Mutating a minibinder against a CBM20 domain-containing protein

The target was a CBM20 domain-containing protein from Verrucomicrobiota.

Target sequence: MKKTTTKITKAASSSSRPAAARPARKAPAKKPAARTTSTKINATIDVGFGNTLYIRGEGPGLSWDRGLAMDCTADDQWTITISDAATPIVFKFLLNDTTWCAGNDYTVEPGGSTTVTPIF

Starting binder sequence: NSREASLIRQALKGHRYVMKLLKKGISKEEVEKILKAFEKLFEEFLKYMEPDSIITIKFVDENGNEVEIENATSEETYEFFEKFREFLKKLLQ

Predicted starting complex, target first:
Amino acid sequence: MKKTTTKITKAASSSSRPAAARPARKAPAKKPAARTTSTKINATIDVGFGNTLYIRGEGPGLSWDRGLAMDCTADDQWTITISDAATPIVFKFLLNDTTWCAGNDYTVEPGGSTTVTPIF
Amino acid sequence: NSREASLIRQALKGHRYVMKLLKKGISKEEVEKILKAFEKLFEEFLKYMEPDSIITIKFVDENGNEVEIENATSEETYEFFEKFREFLKKLLQ
Repeated sequence: MKKTTTKITKAASSSSRPAAARPARKAPAKKPAARTTSTKINATIDVGFGNTLYIRGEGPGLSWDRGLAMDCTADDQWTITISDAATPIVFKFLLNDTTWCAGNDYTVEPGGSTTVTPIF
Repeated sequence: NSREASLIRQALKGHRYVMKLLKKGISKEEVEKILKAFEKLFEEFLKYMEPDSIITIKFVDENGNEVEIENATSEETYEFFEKFREFLKKLLQ
């Protein structure tokens, strides 16, 4: 039985990129740093080699005009993490940022996680 | 970064697909489609590539043997797939 294992690990070596001339701004201003809300959107679908799943919508970094490519984590698994959502994220999927999935828009609460099987 | 990893995972999926087709006999029409898909994939990869990123690549060769390339840079990984694309182009000749 043939065994196929795909494992890609990134070992980030130290970046030699010089810091910008701006002073370090890691310190919070007057209040604790705002909480970082991580919202995960997953899709279970094998779209075939040569196709990429995209997401468009309403949320931090999202737009209805241009999609973001989702990250492939398995032959049929796609994910994207949205940071700092304060309101529900509304979204829909596209193949290659050109073909919309069927049905209504999806939503996910800030800090939540959802897994969807889109239909094309 | 996670986008580099995603694009390499997709490329490895493509490589497995092609290796299976080569054993069964692949049409020139299929090779053309596959080459176009790889070209698009690596155009995107180059946008996110960090040349010094270290990647461990595991795949299965045409004989069913597991092959592992440890500590490949993203640039070396791109060069591996570039050689594979050249091989595929020869199948169209």

All structures and outcomes here come from computed predictions, and no affinity was measured.

Round 1 introduced R3K, I34V and F38H. When these were modeled, the complex was strongly destabilized relative to the parent (the best design so far, here the starting binder). Binder Phe38 had packed against target Phe49, Ile34 had grazed that ring, and Arg3 had brushed target Ala69 and Asp71. No reliable pose emerged, but the more polar histidine may have been a poor partner for Phe49.

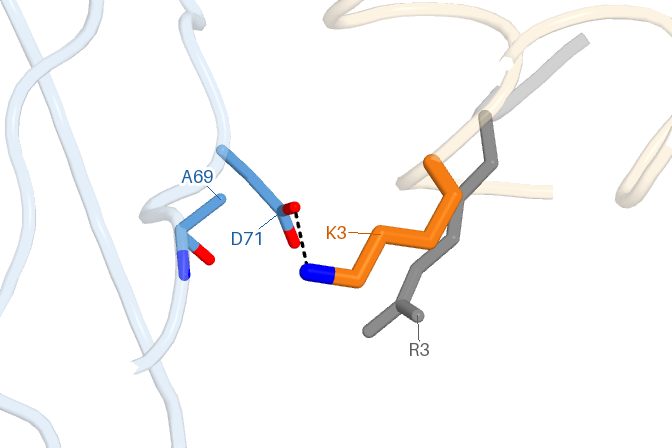
R3K near target Ala69 and Asp71, with the old side chain gray, the new one orange and target residues blue. The close-ups each come from a single predicted structure, whose polar contacts are dashed; only those that persist from model to model count as bonds in the text.

Round 2, K13N and G14I versus the parent: predicted binding was far weaker, with no dependable pose. Binder Lys13 had formed a salt bridge with target Asp46 and a hydrogen bond to the Asp75 backbone. Asparagine lacks its charge and reach, while isoleucine may have crowded target Phe49, which lay just against Gly14.

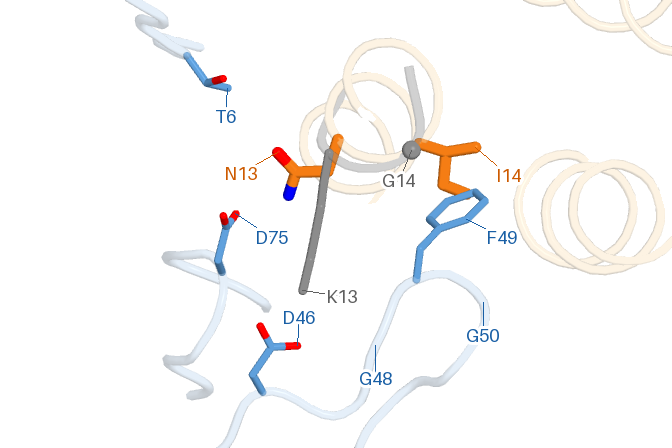
K13N and G14I laid onto the parent's pose, near target Asp46, Phe49 and Asp75.

In round 3, the binder carrying E4A and Q10E was predicted to underperform the parent badly and could not be placed with confidence. Binder Glu4 had no lasting target contact, but Gln10 had packed against target Cys72 and Trp78. A negative charge was plausibly costly against these uncharged side chains.

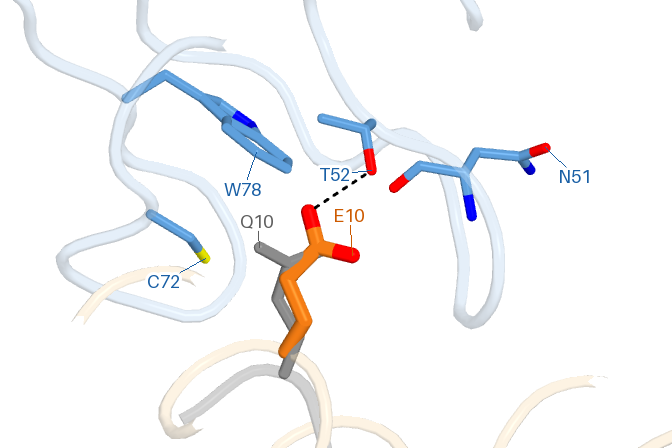
Q10E near target Thr52, Cys72 and Trp78.

When S6R and E66N were modeled in round 4, the complex was severely destabilized and its pose uncertain. Binder Ser6 had nestled against target Asp71 and Cys72, hydrogen bonding to the Cys72 backbone, whereas Glu66 had no regular contact. Arginine was probably too large for so close an approach.

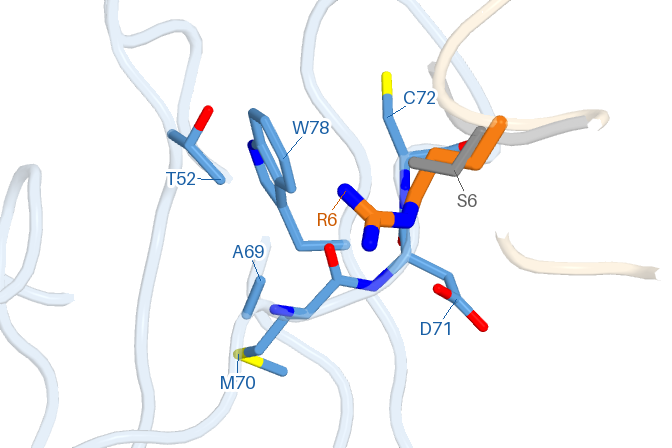
S6R laid onto the parent's pose, near target Asp71 and Cys72.

Round 5, Q10S and I55L versus the parent: much weaker in the prediction, without a trustworthy pose. Binder Ile55, in the first strand, had made no consistent target contact. Serine at position 10 was likely too short to reproduce glutamine's packing against target Cys72 and Trp78.

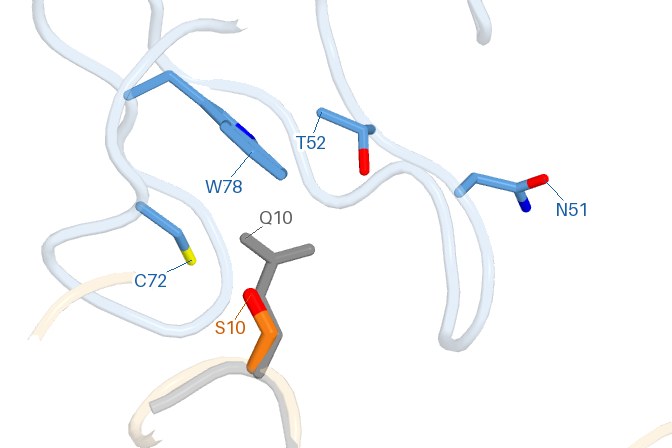
Q10S near target Thr52, Cys72 and Trp78.

In round 6, the binder carrying E30Q and A37D outperformed the parent in predicted binding and became the new parent. In the second helix, binder Ala37 had packed only against target Phe49; in a shifted pose, Asp37 also reached Gly50. Position 30 made no lasting contact either way. Wider coverage of this target loop may have helped, though neither mutation was tested alone.

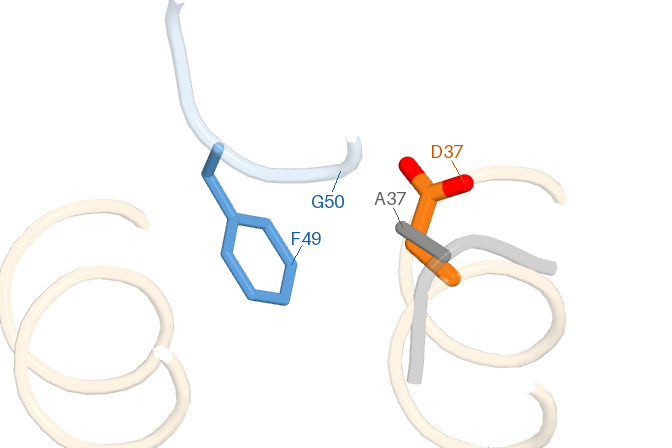
A37D near target Phe49 and Gly50.

When K40R, M49F and I55Y were modeled in round 7, the complex was stabilized, and all three were carried forward. The pose moved, and binder Arg40 grazed target Gly50, where lysine had made no regular contact. Binder positions 49 and 55 had no steady target contact before or after, so the contacts explained little of the gain.

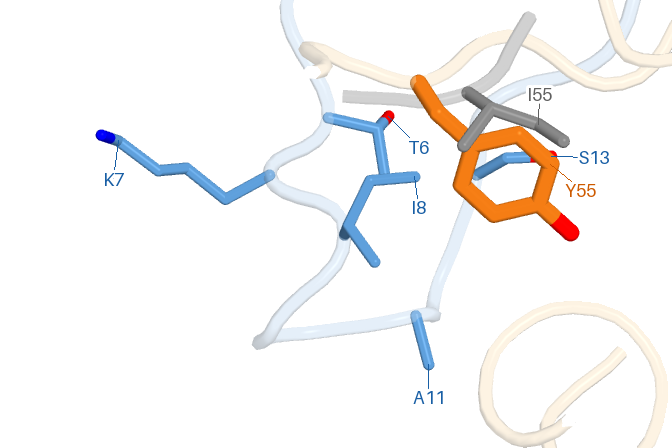
I55Y with the old binder laid onto the new pose, near target Thr6, Lys7 and Ile8.

Round 8, G14S and T56S versus the parent: far weaker predicted binding, and no reliable pose. Binder Thr56 had not engaged the target, while Gly14 had lightly touched target Phe49. As with isoleucine earlier, a side chain at position 14 may have taken space the ring needed.

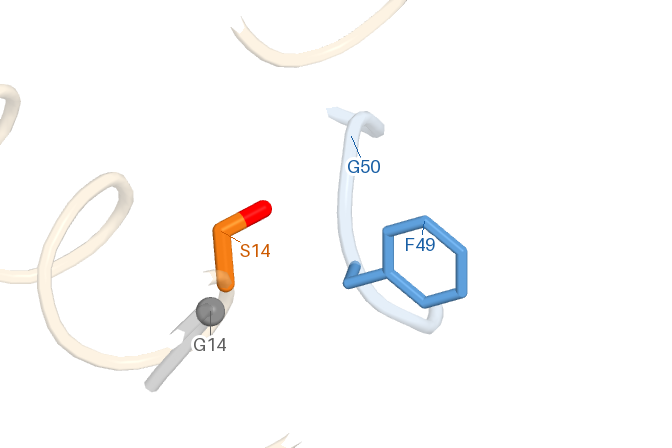
G14S near target Phe49 and Gly50.

In round 9, the binder carrying S2E and R3E was predicted to fall far short of the parent, with no credible pose. Binder Ser2 had hydrogen bonded to target Asp71, and Arg3 by now formed a salt bridge with it. Two glutamates probably replaced those attractions with repulsion.

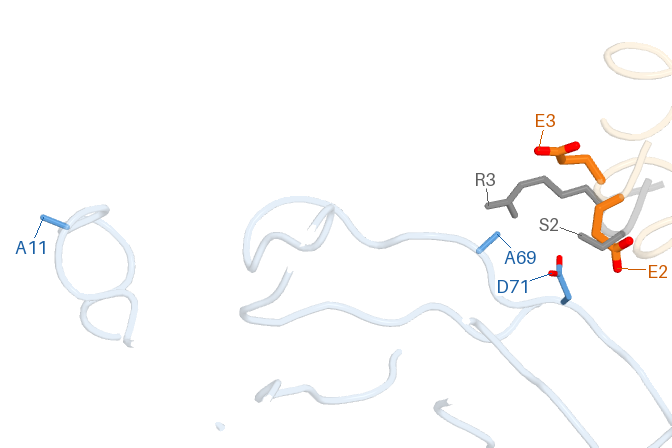
S2E and R3E near target Ala69 and Asp71.

When L41M and Y55V were modeled in round 10, the complex was greatly destabilized and the binder's placement uncertain. Binder Leu41 had only skimmed target Phe49, and Tyr55 had no lasting contact. These slim contacts did not account for the loss.

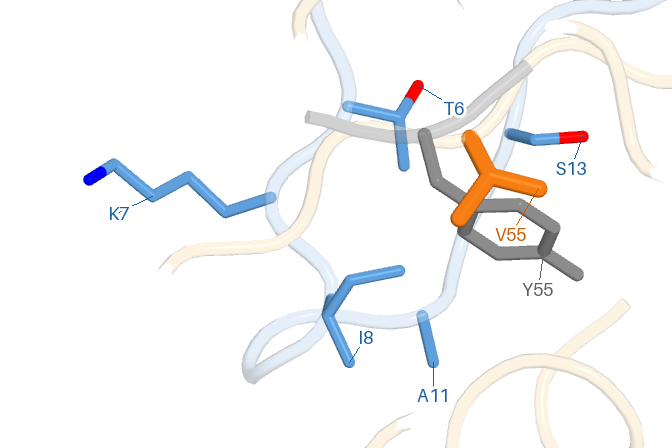
Y55V laid onto the parent's pose, near target Thr6, Lys7 and Ile8.

Round 11, R9N and E75L versus the parent: stronger predicted binding, making this the new parent. Binder Asn9 kept arginine's hydrogen bond to the target Cys72 backbone and its packing against Cys72 and Thr73, so a short amide appeared sufficient there. Binder position 75, in the third helix, engaged the target in neither form. The pose shifted and binder Ser6 stopped packing against Cys72, leaving no evident source for the gain.

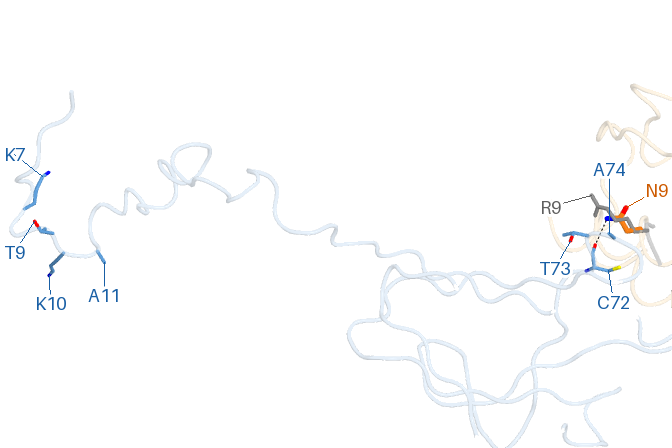
R9N near target Cys72, Thr73 and Ala74.

In round 12, the binder carrying S2P and L41R was predicted to underperform the parent by a wide margin and found no dependable pose. Proline could not supply binder Ser2's hydrogen bond to target Asp71. Arginine also put a charge where Leu41 had brushed the nonpolar ring of target Phe49. Either could have contributed.

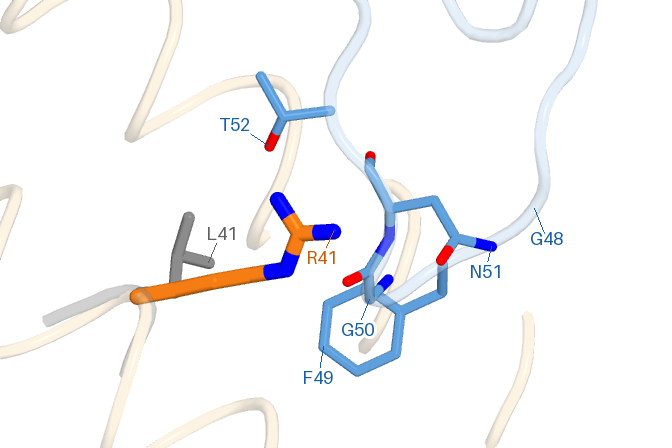
L41R laid onto the parent's pose, near target Phe49 and Gly50.

When R16H and I34L were modeled in round 13, the complex was strongly destabilized. Binder Arg16's salt bridge to target Asp75 vanished with the shorter, mostly neutral histidine. In the altered pose, binder Leu34 packed more fully against target Phe49 and Ser6 regained its Cys72 packing, but binder Tyr17 left Phe49 and Lys13 left Gly48. The losses apparently outweighed the gains.

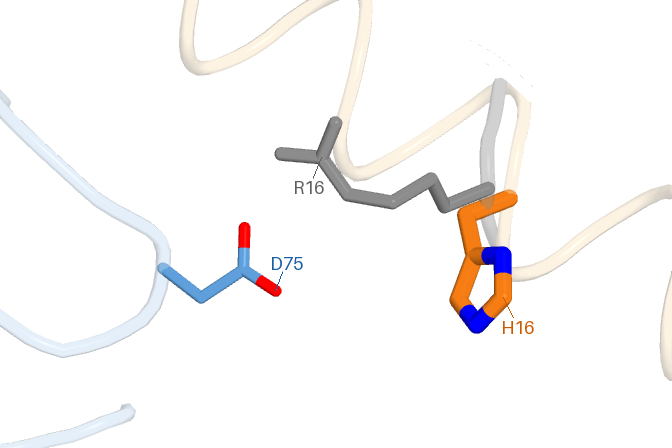
R16H near target Asp75.

Round 14, R16L, D37S and F38R versus the parent: much weaker in the prediction, with no trustworthy pose. Leucine could not form binder Arg16's salt bridge to target Asp75. The other mutations replaced Asp37 and Phe38, both of which had packed against target Phe49, so two parts of the interface were probably disturbed at once.

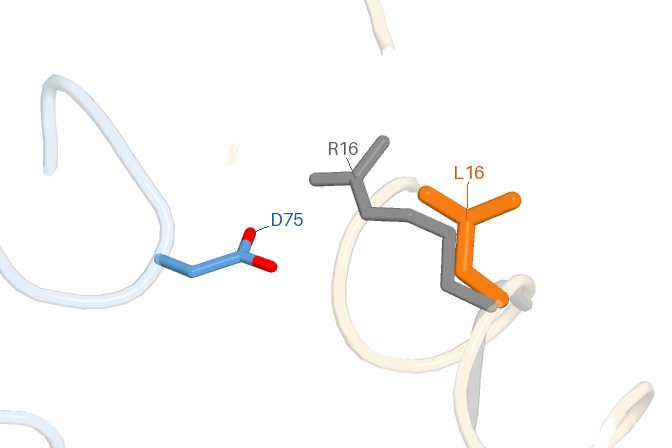
R16L laid onto the parent's pose, near target Asp75.

In round 15, the binder carrying N9I and L41M was predicted to bind far less well than the parent. Binder Ile9 kept the packing against target Cys72 and Thr73 and added Thr6, Ile8 and Ala74, but lost the hydrogen bond to the Cys72 backbone. Binder Met41 packed against target Phe49, and the shifted pose brought further contacts with Cys72 and the target's N-terminal stretch. Extra nonpolar contact seemed a poor substitute for the hydrogen bond.

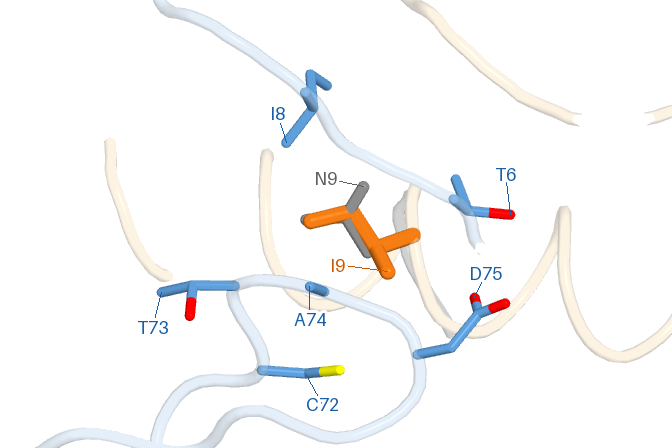
N9I with the old binder laid onto the new pose, near target Cys72, Thr73 and Ala74.

When K13R and R40W were modeled in round 16, the complex was severely destabilized. Binder Arg13 kept the salt bridge to target Asp46 and the packing against Gly48 and Asp75, but lacked lysine's hydrogen bond to the Asp75 backbone. Binder Trp40 grazed target Thr52 and Tyr54 instead of Gly50, and the pose moved. Charge alone may not have sufficed at position 13, although the tryptophan could also have been responsible.

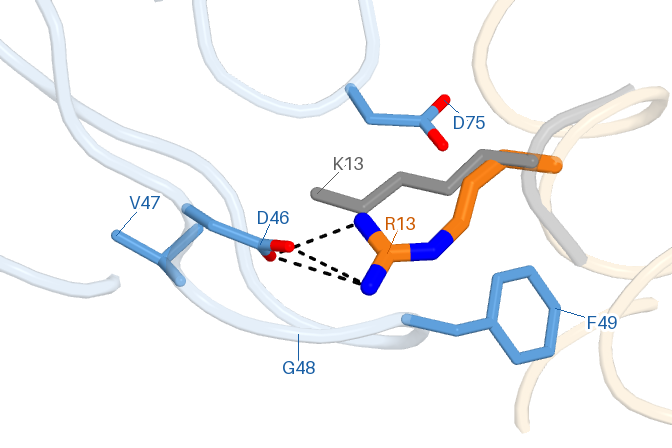
K13R near target Asp46, Gly48 and Asp75.

Round 17, L22A and T56V versus the parent: far weaker predicted binding. Neither binder position had a lasting target contact before or after. The shifted pose even added contacts, including a hydrogen bond from binder Arg40 to the target Gly50 backbone. The contacts did not explain the result; an effect on the binder's own fold was possible.

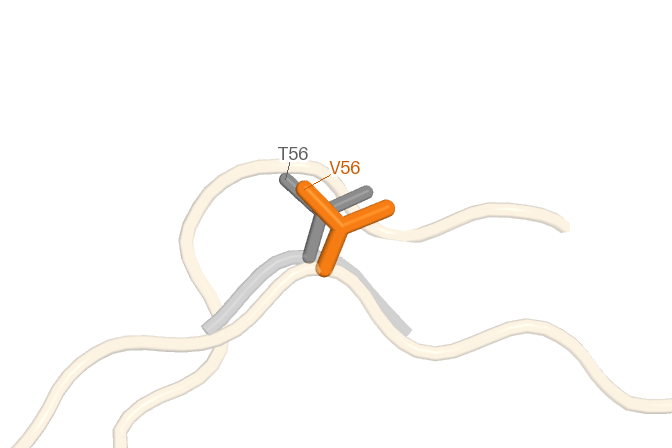
T56V, with no target residue close enough to be drawn.

In round 18, the binder carrying N9Q, R16P and F38Y was predicted to underperform the parent greatly. Binder Gln9 packed against target Ala74 instead of Cys72 and Thr73 and lost the backbone hydrogen bond. Pro16 gave up the salt bridge to target Asp75 and may have distorted the first helix. Binder Tyr38 still packed against target Phe49, but Lys13 left Gly48 as the pose shifted. The two missing polar interactions were a plausible cause.

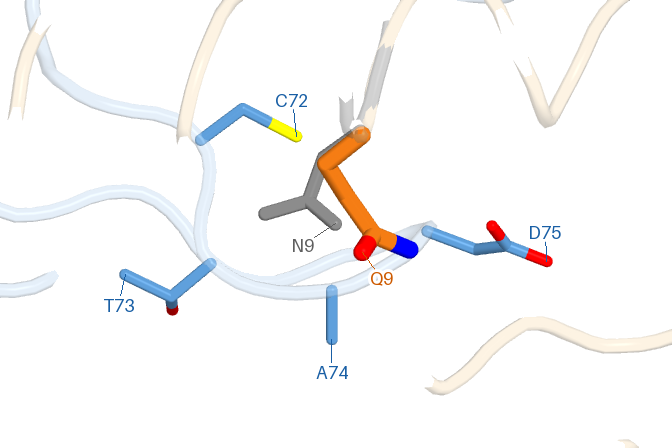
N9Q with the old binder laid onto the new pose, near target Cys72, Thr73 and Ala74.

The best design was the round 11 variant, carrying R9N, E30Q, A37D, K40R, M49F, I55Y and E75L. It was predicted to bind far better than the starting binder, with a confidently modeled interface.

Final binder sequence: NSREASLINQALKGHRYVMKLLKKGISKEQVEKILKDFERLFEEFLKYFEPDSIYTIKFVDENGNEVEIENATSLETYEFFEKFREFLKKLLQ

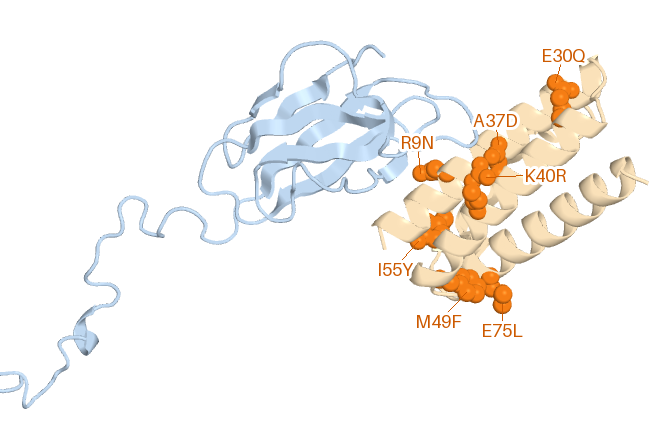
The final complex, with the target pale blue, the binder pale orange and side chains that differ from the start as orange spheres.

Because mutations always came in groups, the preferences at single positions remain inferences. The predictions favored a first helix presenting polar side chains to the target strand from Asp71 to Thr73. Binder Ser2 and Arg3 paired with Asp71, while a small Ser6 and Asn9 hydrogen bonded to the Cys72 backbone. A neutral Gln10 packed against target Cys72 and Trp78 and hydrogen bonded to Thr52. Farther along, binder Lys13 and Arg16 supplied positive charges for target Asp46 and Asp75, with the lysine also reaching the Asp75 backbone.

At target Phe49, the predictions favored aromatic packing from binder Tyr17 and Phe38, room left by Gly14, and an Asp37 that extended to target Gly50. They disfavored acidic residues at binder positions 2, 3 and 10, bulk at 6, a side chain at 14, charge at 38 or 41, and replacements at 9, 13 or 16 that gave up a backbone hydrogen bond or salt bridge, even when packing grew elsewhere.